The starting design is an antibody Fv modelled against coenzyme PQQ synthesis protein D (PqqD) from Sphingomonas. No experimental measurements underlie these structures or binding outcomes; all are predictions.

Target sequence: MDTPVRRSTSAATAEIDGQLVALDINKGVCYGLNEVGTRIWGLIESPMSARAISAILVDEYDVDQTTAEEQTLDLILELLAAELAISA

Starting design: VH: QVQLVQSGPEVKKPGASVKVSCKASGYTFTSYAISWVRQAPGQGLEWLGWINPYDGKTNYAQKFQGRVTMTTDTSTSTASMELRSLRSDDTAVYYCARLGVPTDDEGLYEVDLGFDPWGQGTLVTVSS VL: DIQMTQSPVSLSASVGDRVTITCRASQSVGFLLNWYQQKPGRAPKLLIYYASFLQTGGPSRFSGRGSETEFSLTISSLQPEDFATYYCQQTVSTPFTFGQGTKLEIK

Co-folded model of the target and the binder:
């Protein structure tokens, strides 16, 4: 929750019909992001912890704190596993 | 093995309609979209549109809007494309091809936008 | 619509030659660029996806590079089976347009 993450330098992005996609240039695997995932991707352009991200999402999306924390952590773990994000 | 097998060649008169079918096997039919692409004799490739078998949503190239209808039958794993009001310049080989579709069900999901595989092609000849 | 322009339109080369085919997009397509190989009487076959990744089972002599608006396909040492027509295609927005094709012929 409190370890900052940021975008990997090996990630490239593009849009397809207005939806963000991210390519891991080492693996050749392309990933799509939903609306909340796209917002989180924007936030981790600079290092940010899951706790800080969750606070922003609670403010923006009419979601409770516990739900925001769980979903943010789940997505952050997916981004780390896909090597699209790194610990800062 | 992933395979797309198309219906046989068609000969039509101007003003008629044609329906080309494309039967899929070797993968989960509702997990991938089907695109239709044509190639007039000696010419390049022209995208007509795609259909998502999961929800039936379609996207047609504007050039064909109003003349094309794409459908799927999930019980037979078959996609179909109908082109109406045929003209002689609709003479072409018509291909179906598979592509992955973006989904927003999960936060992060894999996307596969190469067309692979292609059907063998269906020659449609429009002549008087 | 995004227009894809290939160059050259046709090319004659010998077995063993290094060949480069280019593709230019009328606006940025990021990395969403595919290359297809088509032999006469056959369906196109996916060769390169996401600008630079070789499709499984494809020969290592093929490589792709580029991003945004400028792309190329290189064959490092032509083989007899490489004489075909090559198409680029963008998949960033519908309609998913193709280049006009580059026919590669034996010299």
């Amino acid at each position: 929750m409190d370890t900052p993450v940021r975008r990997s330098t090996s990630a490239a992005t593009a849009e397809i019909d207005g939806q963000l996609v991210a390519l891991d240039i080492n693996k050749g695997v392309c990933y799509g992001l939903n609306e909340v995932g796209t917002r989180i991707w924007g936030l981790i352009e600079s290092p940010m912890s899951a706790r800080a991200i969750s606070a922003i999402l609670v403010d923006e999306y009419d979601v409770d704190q516990t739900t925001a924390e769980e979903q943010t952590l789940d997505l952050i773990l997916e981004l780390l596993a896909a090597e699209l994000a790194i610990s800062a | 093995q992933v395979q797309l097998v198309q219906s046989g060649p068609e000969v039509k008169k101007p003003g008629a309609s044609v329906k080309v079918s494309c039967k899929a096997s070797g993968y989960t039919f509702t997990s991938y979209a089907i695109s239709w692409v044509r190639q007039a004799p000696g010419q390049g490739l022209e995208w007509l549109g795609w259909i998502n078998p999961y929800d039936g949503k379609t996207n047609y190239a504007q050039k064909f809007q109003g003349r094309v209808t794409m459908t799927t039958d999930t019980s037979t794993s078959t996609a179909s494309m109908e082109l109406r009001s045929l003209r002689s310049d609709d003479t072409a080989v018509y291909y179906c091809a598979r592509l992955g579709v973006p989904t927003d069900d999960e936060g992060l999901y894999e996307v596969d936008l190469g067309f692979d595989p292609w059907g063998q092609g269906t020659l449609v000849t429009v002549s008087s | 619509d995004i227009q894809m322009t290939q160059s050259p339109v046709s090319l004659s080369a010998s077995v063993g030659d290094r060949v480069t085919i280019t593709c230019r997009a009328s606006q940025s397509v990021g990395f969403l660029l595919n290359w297809y190989q088509q032999k006469p009487g056959r369906a196109p076959k996916l060769l390169i996806y996401y600008a630079s990744f070789l499709q499984t089972g494809g020969p290592s002599r093929f490589s792709g590079r580029g991003s945004e608006t400028e792309f190329s396909l290189t064959i490092s040492s032509l083989q007899p089976e490489d004489f075909a027509t090559y198409y680029c295609q963008q998949t960033v927005s519908t309609p998913f347009t193709f280049g006009q094709g580059t026919k590669l012929e034996i010299k």

Numbering is sequential along each chain. CDR-H3 runs beside a target strand, with heavy G107, Y109 and V111 making backbone hydrogen bonds to target N34, G32 and C30. Heavy L108 reaches between that strand and a helix. Light F31, L32, Y50 and F53 cover a largely nonpolar patch of the target's strands, while CDR-L3 hydrogen-bonds to target D17. This design is the first baseline.

## Variant 1: light Y50Q

Light Y50, in CDR-L2, lies against target L23 and C30. With glutamine here, predicted affinity decreases, and the baseline stays. The complex cannot be modelled with confidence, so the new contacts are unknown. A flexible, polar amide probably covers this nonpolar surface less well than a ring.

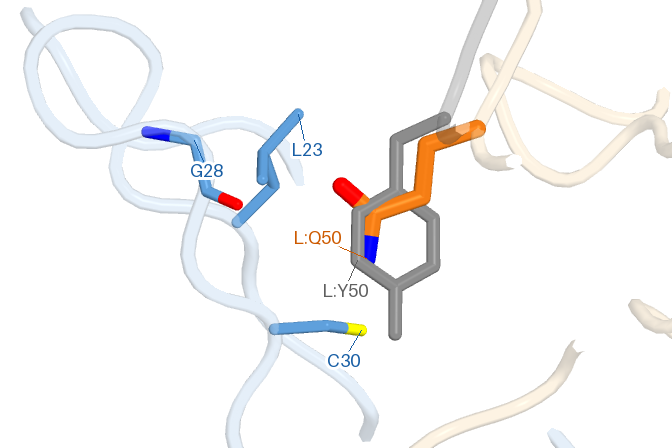
Light Y50Q near target L23, G28 and C30, with the old side chain gray, the new one orange and target residues blue. The close-ups each come from a single predicted structure, whose polar contacts are dashed; the text follows the consensus of the predictions, so the two can differ.

## Variant 2: heavy G107P

Heavy G107, in CDR-H3, bonds backbone to backbone with target N34. Proline increases predicted affinity and joins the baseline. The bond survives, both P107 and heavy L108 now contact target L75, and heavy D104 gains a hydrogen bond involving backbone with target N34. The ring likely stiffens the loop in a suitable shape while adding nonpolar surface against the helix.

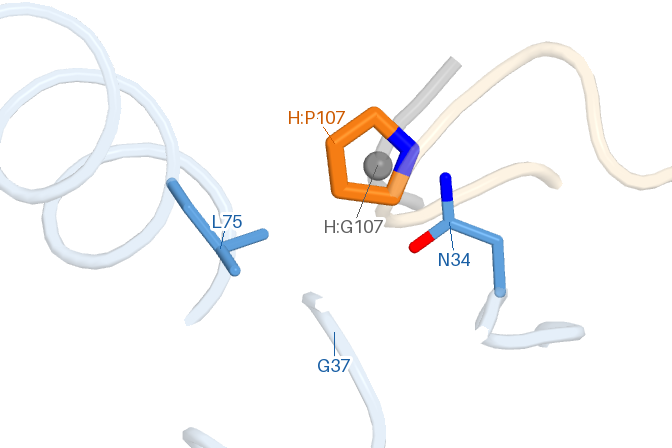
Heavy G107P beside target N34, G37 and L75.

## Variant 3: heavy L108G

This change removes the side chain that heavy L108 sets among target Y31, L33, L75, E78 and L79. Predicted affinity decreases sharply, so leucine stays. Glycine only grazes the site, and heavy P107 loses its contact with target L75. The likely costs are an unfilled hydrophobic pocket and a looser loop.

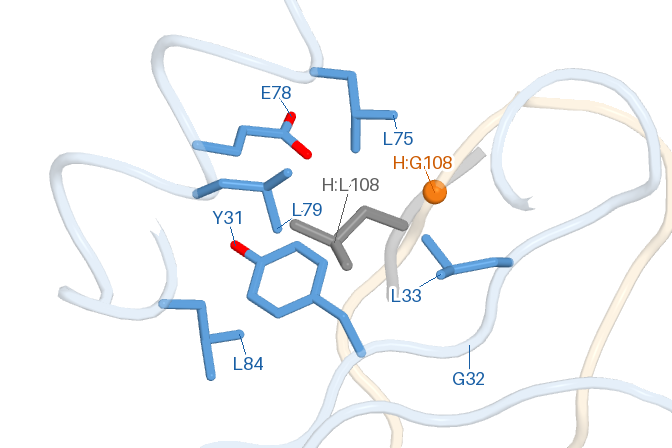
Heavy L108G among target Y31, L33, L75, E78 and L79.

## Variant 4: heavy E110D

Heavy E110 rests on target V29 and Y31, and aspartate keeps its charge with one less methylene. The result is a decrease in predicted affinity, leaving the baseline as it is. D110 scarcely reaches the strand, and heavy L108 loses target L75, although light L32 picks up target V21. Glutamate's length seems to supply packing that charge alone cannot.

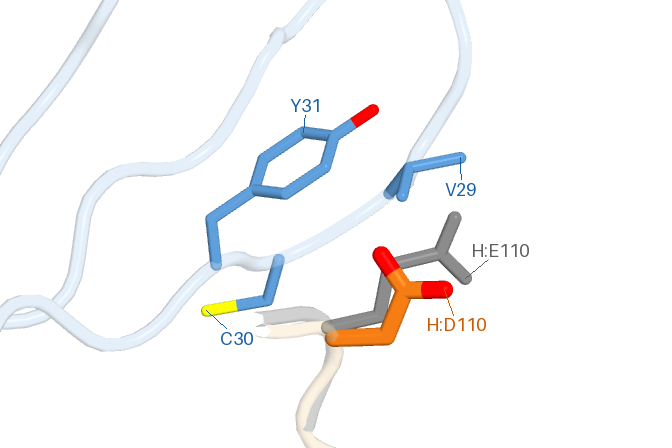
Heavy E110D next to target V29, C30 and Y31.

## Variant 5: heavy P107V

Valine replaces heavy P107, which bonds to the backbone of target N34 and touches target L75. Predicted affinity decreases, and proline is retained. V107 keeps both interactions and also packs against N34, but the bond from heavy D104 to that residue disappears. This suggests that proline's constraint on the loop matters beyond its nonpolar contact.

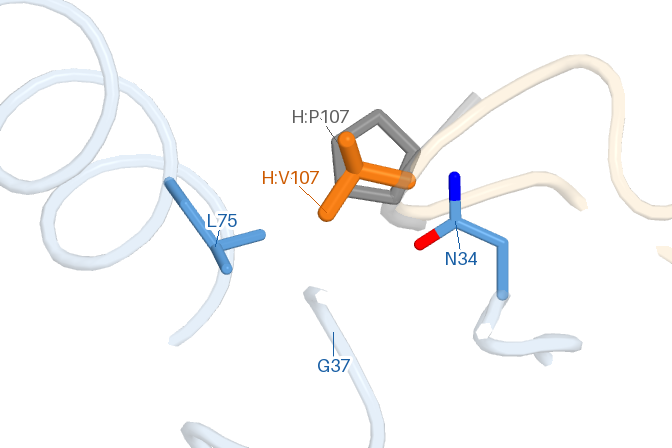
Heavy P107V with target N34, G37 and L75.

## Variant 6: heavy V111S

Heavy V111 pairs with the backbone of target C30 and packs against C30 and Y31. Serine brings a large decrease in predicted affinity and is not kept. No reliable binding arrangement emerges. Serine can in principle make the same backbone bond, so the loss more likely reflects its small, polar side chain and weaker preference for a strand conformation.

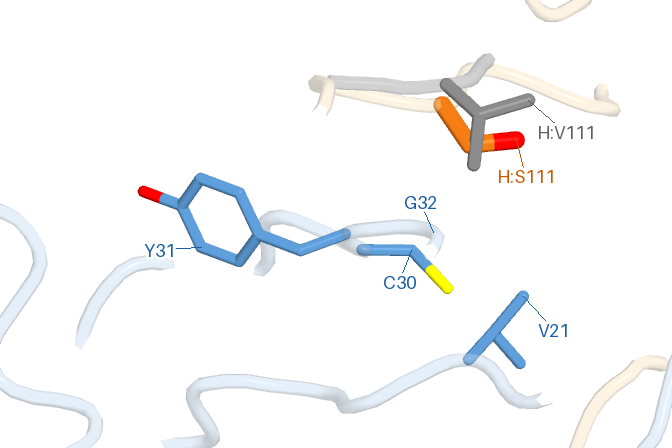
Heavy V111S near target V21, C30, Y31 and G32.

## Variant 7: light L32H

In CDR-L1, light L32 contacts target A14 and I16. When it becomes histidine, predicted affinity decreases steeply, and the baseline holds. The model cannot place the antibody with confidence. A flat, polar imidazole is plausibly a poor partner for these aliphatic side chains.

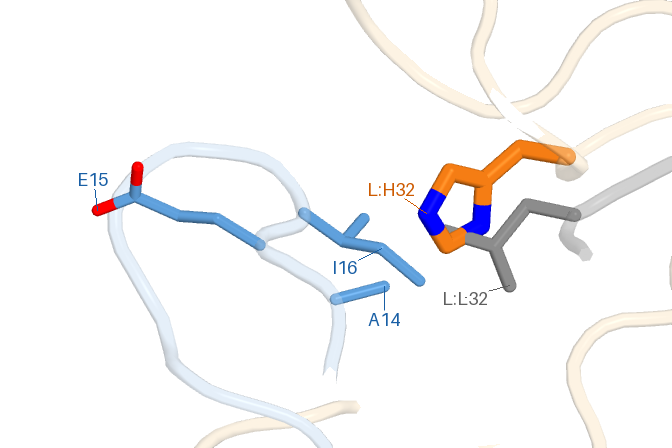
Light L32H beside target A14, E15 and I16.

## Variant 8: light Y50W

In the current baseline, light Y50 covers target L23, G28 and C30. Tryptophan decreases predicted affinity greatly, so tyrosine remains. There is no dependable pose to inspect, but the larger indole may crowd the site. Together with the glutamine result, this points to a need for a ring of about tyrosine's size.

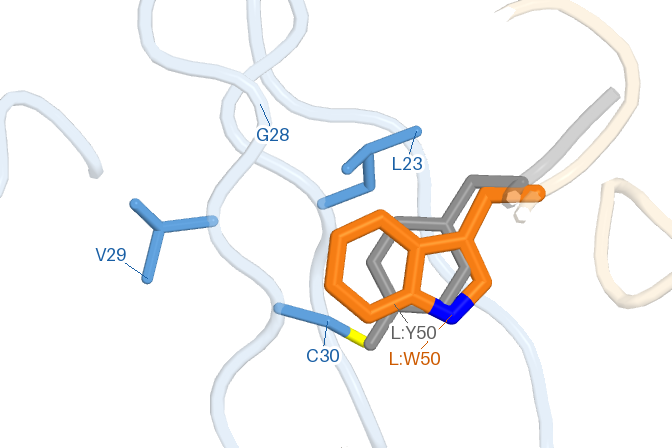
Light Y50W against target L23, G28, V29 and C30.

## Variant 9: light F31T

Threonine takes the place of light F31, whose ring spans target A12, T13, A14, L23 and C30. A large decrease in predicted affinity follows, and the change is dropped. The binding mode becomes uncertain. A short, partly polar side chain probably cannot bridge the neighbouring strands as phenylalanine does.

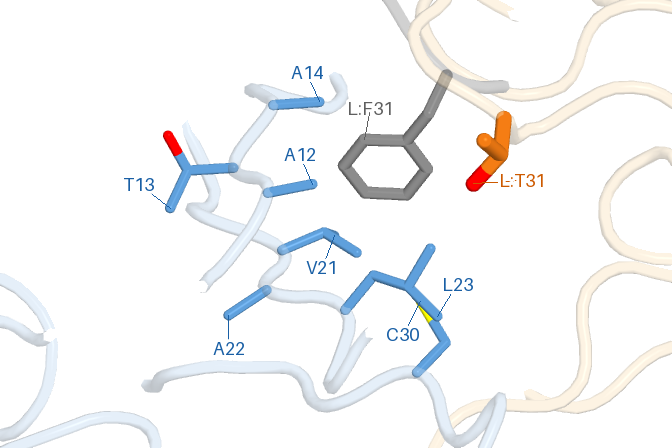
Light F31T over target A12, T13, A14, L23 and C30.

## Variant 10: light F53N

Light F53, in CDR-L2, sits against target L23, I25 and G28. With asparagine, predicted affinity decreases, and the baseline keeps phenylalanine. N53 only brushes G28, which suggests that the cost comes from uncovering the hydrophobic L23 and I25.

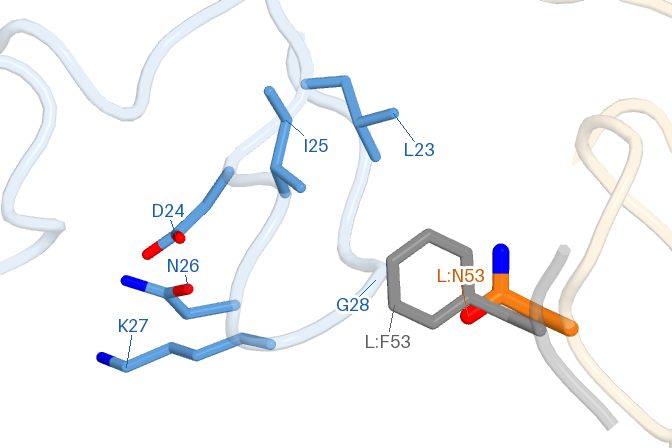
Light F53N near target L23, I25, K27 and G28.

## Variant 11: heavy V111A

Alanine trims heavy V111, the residue lying on target C30 and Y31, to a methyl group. Predicted affinity decreases markedly, so the change is set aside. As with serine, the complex is not confidently modelled. Since alanine is nonpolar, serine's hydroxyl is unlikely to be the whole explanation; the position appears to need bulk, branching or both.

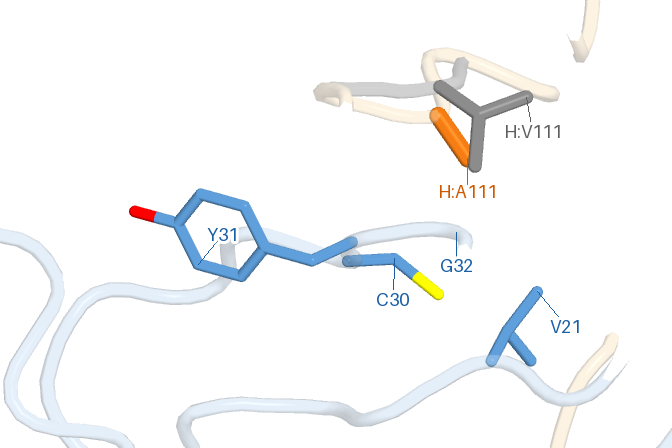
Heavy V111A beside target V21, C30, Y31 and G32.

## Variant 12: light V92I

Light V92, in CDR-L3, makes only glancing contact with target E15, I16 and D17 in the current baseline. Isoleucine increases predicted affinity and is carried forward. It touches the same residues just as lightly, so the contacts do not explain the gain.

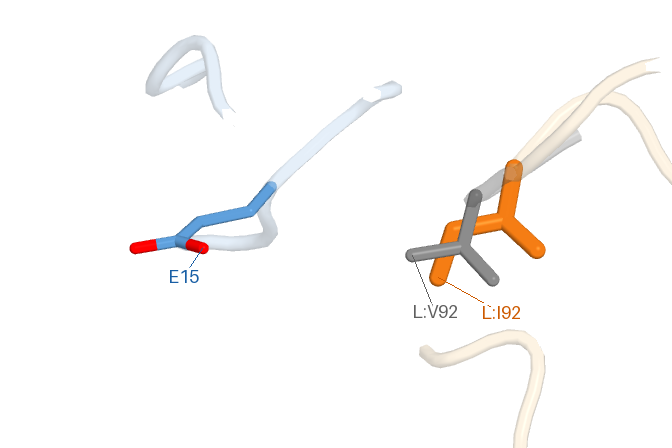
Light V92I next to target E15.

## Variant 13: light F31E

This change puts glutamate where light F31 covers target A12, T13, A14, L23 and C30. The decrease in predicted affinity is large, and phenylalanine stays. E31 finds no stable contact. Light Y50 loses target G28 and C30, and heavy P102 loses target I16. New hydrogen bonds from heavy N59 to target D17 and light Y49 to the target G28 backbone do not compensate, nor does heavy L113 reaching target C30. As with threonine, losing the ring is the likely problem, and burying a charge here would add to the cost.

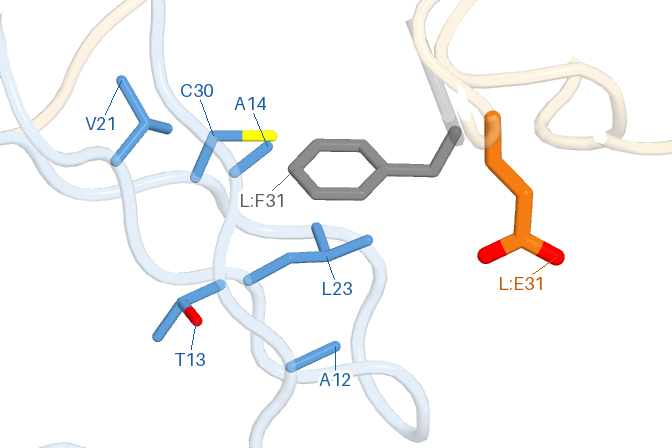
Light F31E over target A12, T13, A14, L23 and C30.

## Variant 14: heavy P107Y

Tyrosine replaces heavy P107 at its contacts with target N34 and L75. Predicted affinity decreases, and the baseline is unchanged. Y107 keeps the backbone bond and the L75 contact and reaches target Q71, while light Y50 loses target G28. Both valine and tyrosine add contact here yet trail proline, supporting the idea that loop shape matters more than added surface.

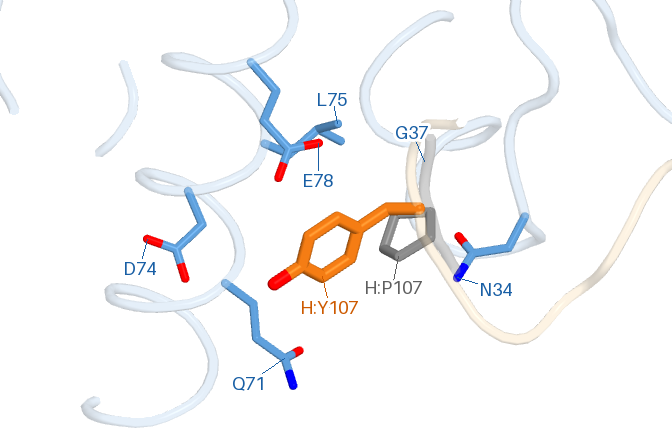
Heavy P107Y among target N34, Q71, D74, L75 and E78.

## Variant 15: heavy V111I

Isoleucine lengthens heavy V111, which bonds to the backbone of target C30 and lies against C30 and Y31. Predicted affinity increases, making this the new baseline. I111 has the same partners and the same bond. It probably fills the space more fully while preserving the strand-friendly beta branch that serine and alanine lack.

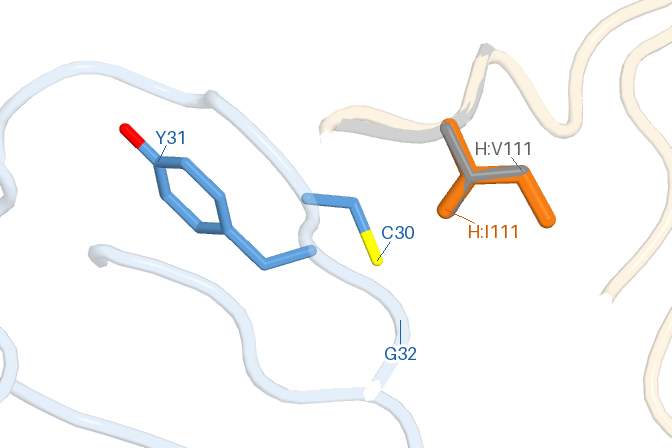
Heavy V111I against target C30, Y31 and G32.

## Variant 16: heavy P102L

Heavy P102, early in CDR-H3, touches target Q19 in the current baseline. With leucine, predicted affinity increases, and the change is kept. L102 contacts target I16 as well as Q19, and light F53 gains target K27. The longer side chain likely extends the hydrophobic cover of I16, which light L32 and heavy L113 also touch.

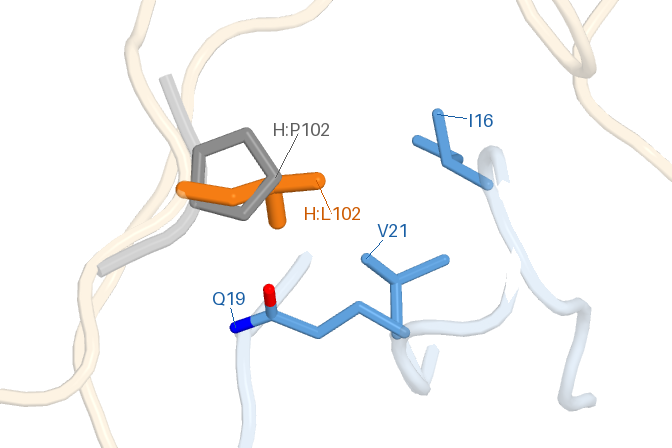
Heavy P102L beside target I16, Q19 and V21.

## The final design

The best design combines heavy P102L, G107P and V111I with light V92I. Its predicted affinity is far higher than that of the starting design, and its interface is modelled with confidence.

Final design: VH: QVQLVQSGPEVKKPGASVKVSCKASGYTFTSYAISWVRQAPGQGLEWLGWINPYDGKTNYAQKFQGRVTMTTDTSTSTASMELRSLRSDDTAVYYCARLGVLTDDEPLYEIDLGFDPWGQGTLVTVSS VL: DIQMTQSPVSLSASVGDRVTITCRASQSVGFLLNWYQQKPGRAPKLLIYYASFLQTGGPSRFSGRGSETEFSLTISSLQPEDFATYYCQQTISTPFTFGQGTKLEIK

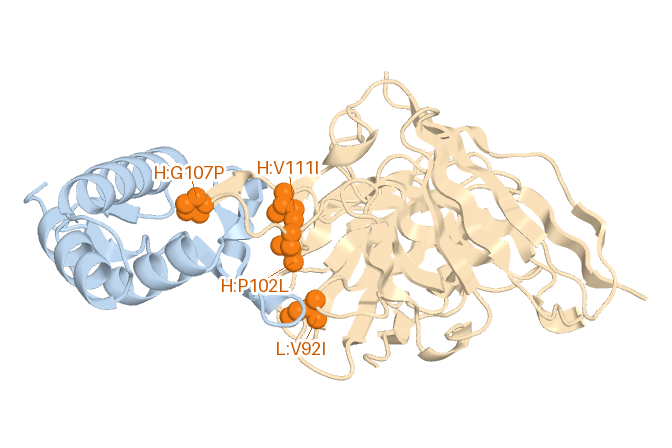
The final complex, with the target pale blue, the binder pale orange and side chains that differ from the start shown as orange spheres.

## What this target wants

The predictions favor a CDR-H3 that makes backbone bonds to target C30, G32 and N34 and surrounds them with well-fitted side chains. Heavy 107 does best as proline, heavy 108 needs a side chain such as leucine to fill the pocket between strand and helix, and heavy 110 benefits from glutamate's reach. Heavy 111 prefers a branched hydrophobe, with isoleucine ahead of valine. Leucine at heavy 102 adds cover on target I16.

On the light chain, the predictions favor phenylalanine at 31 and 53, tyrosine at 50 and leucine at 32, together covering the nonpolar surface around target A14, I16, L23, I25 and C30. Isoleucine is preferred to valine at light 92, for reasons that remain unclear.

The changes to avoid, by these predictions, are shortening heavy 108, 110 or 111 and putting small polar or charged groups, or histidine, on the light chain's hydrophobic contacts. Extra bulk also has limits: modest aliphatic growth helps, whereas tryptophan at light 50 and tyrosine at heavy 107 both decrease predicted affinity.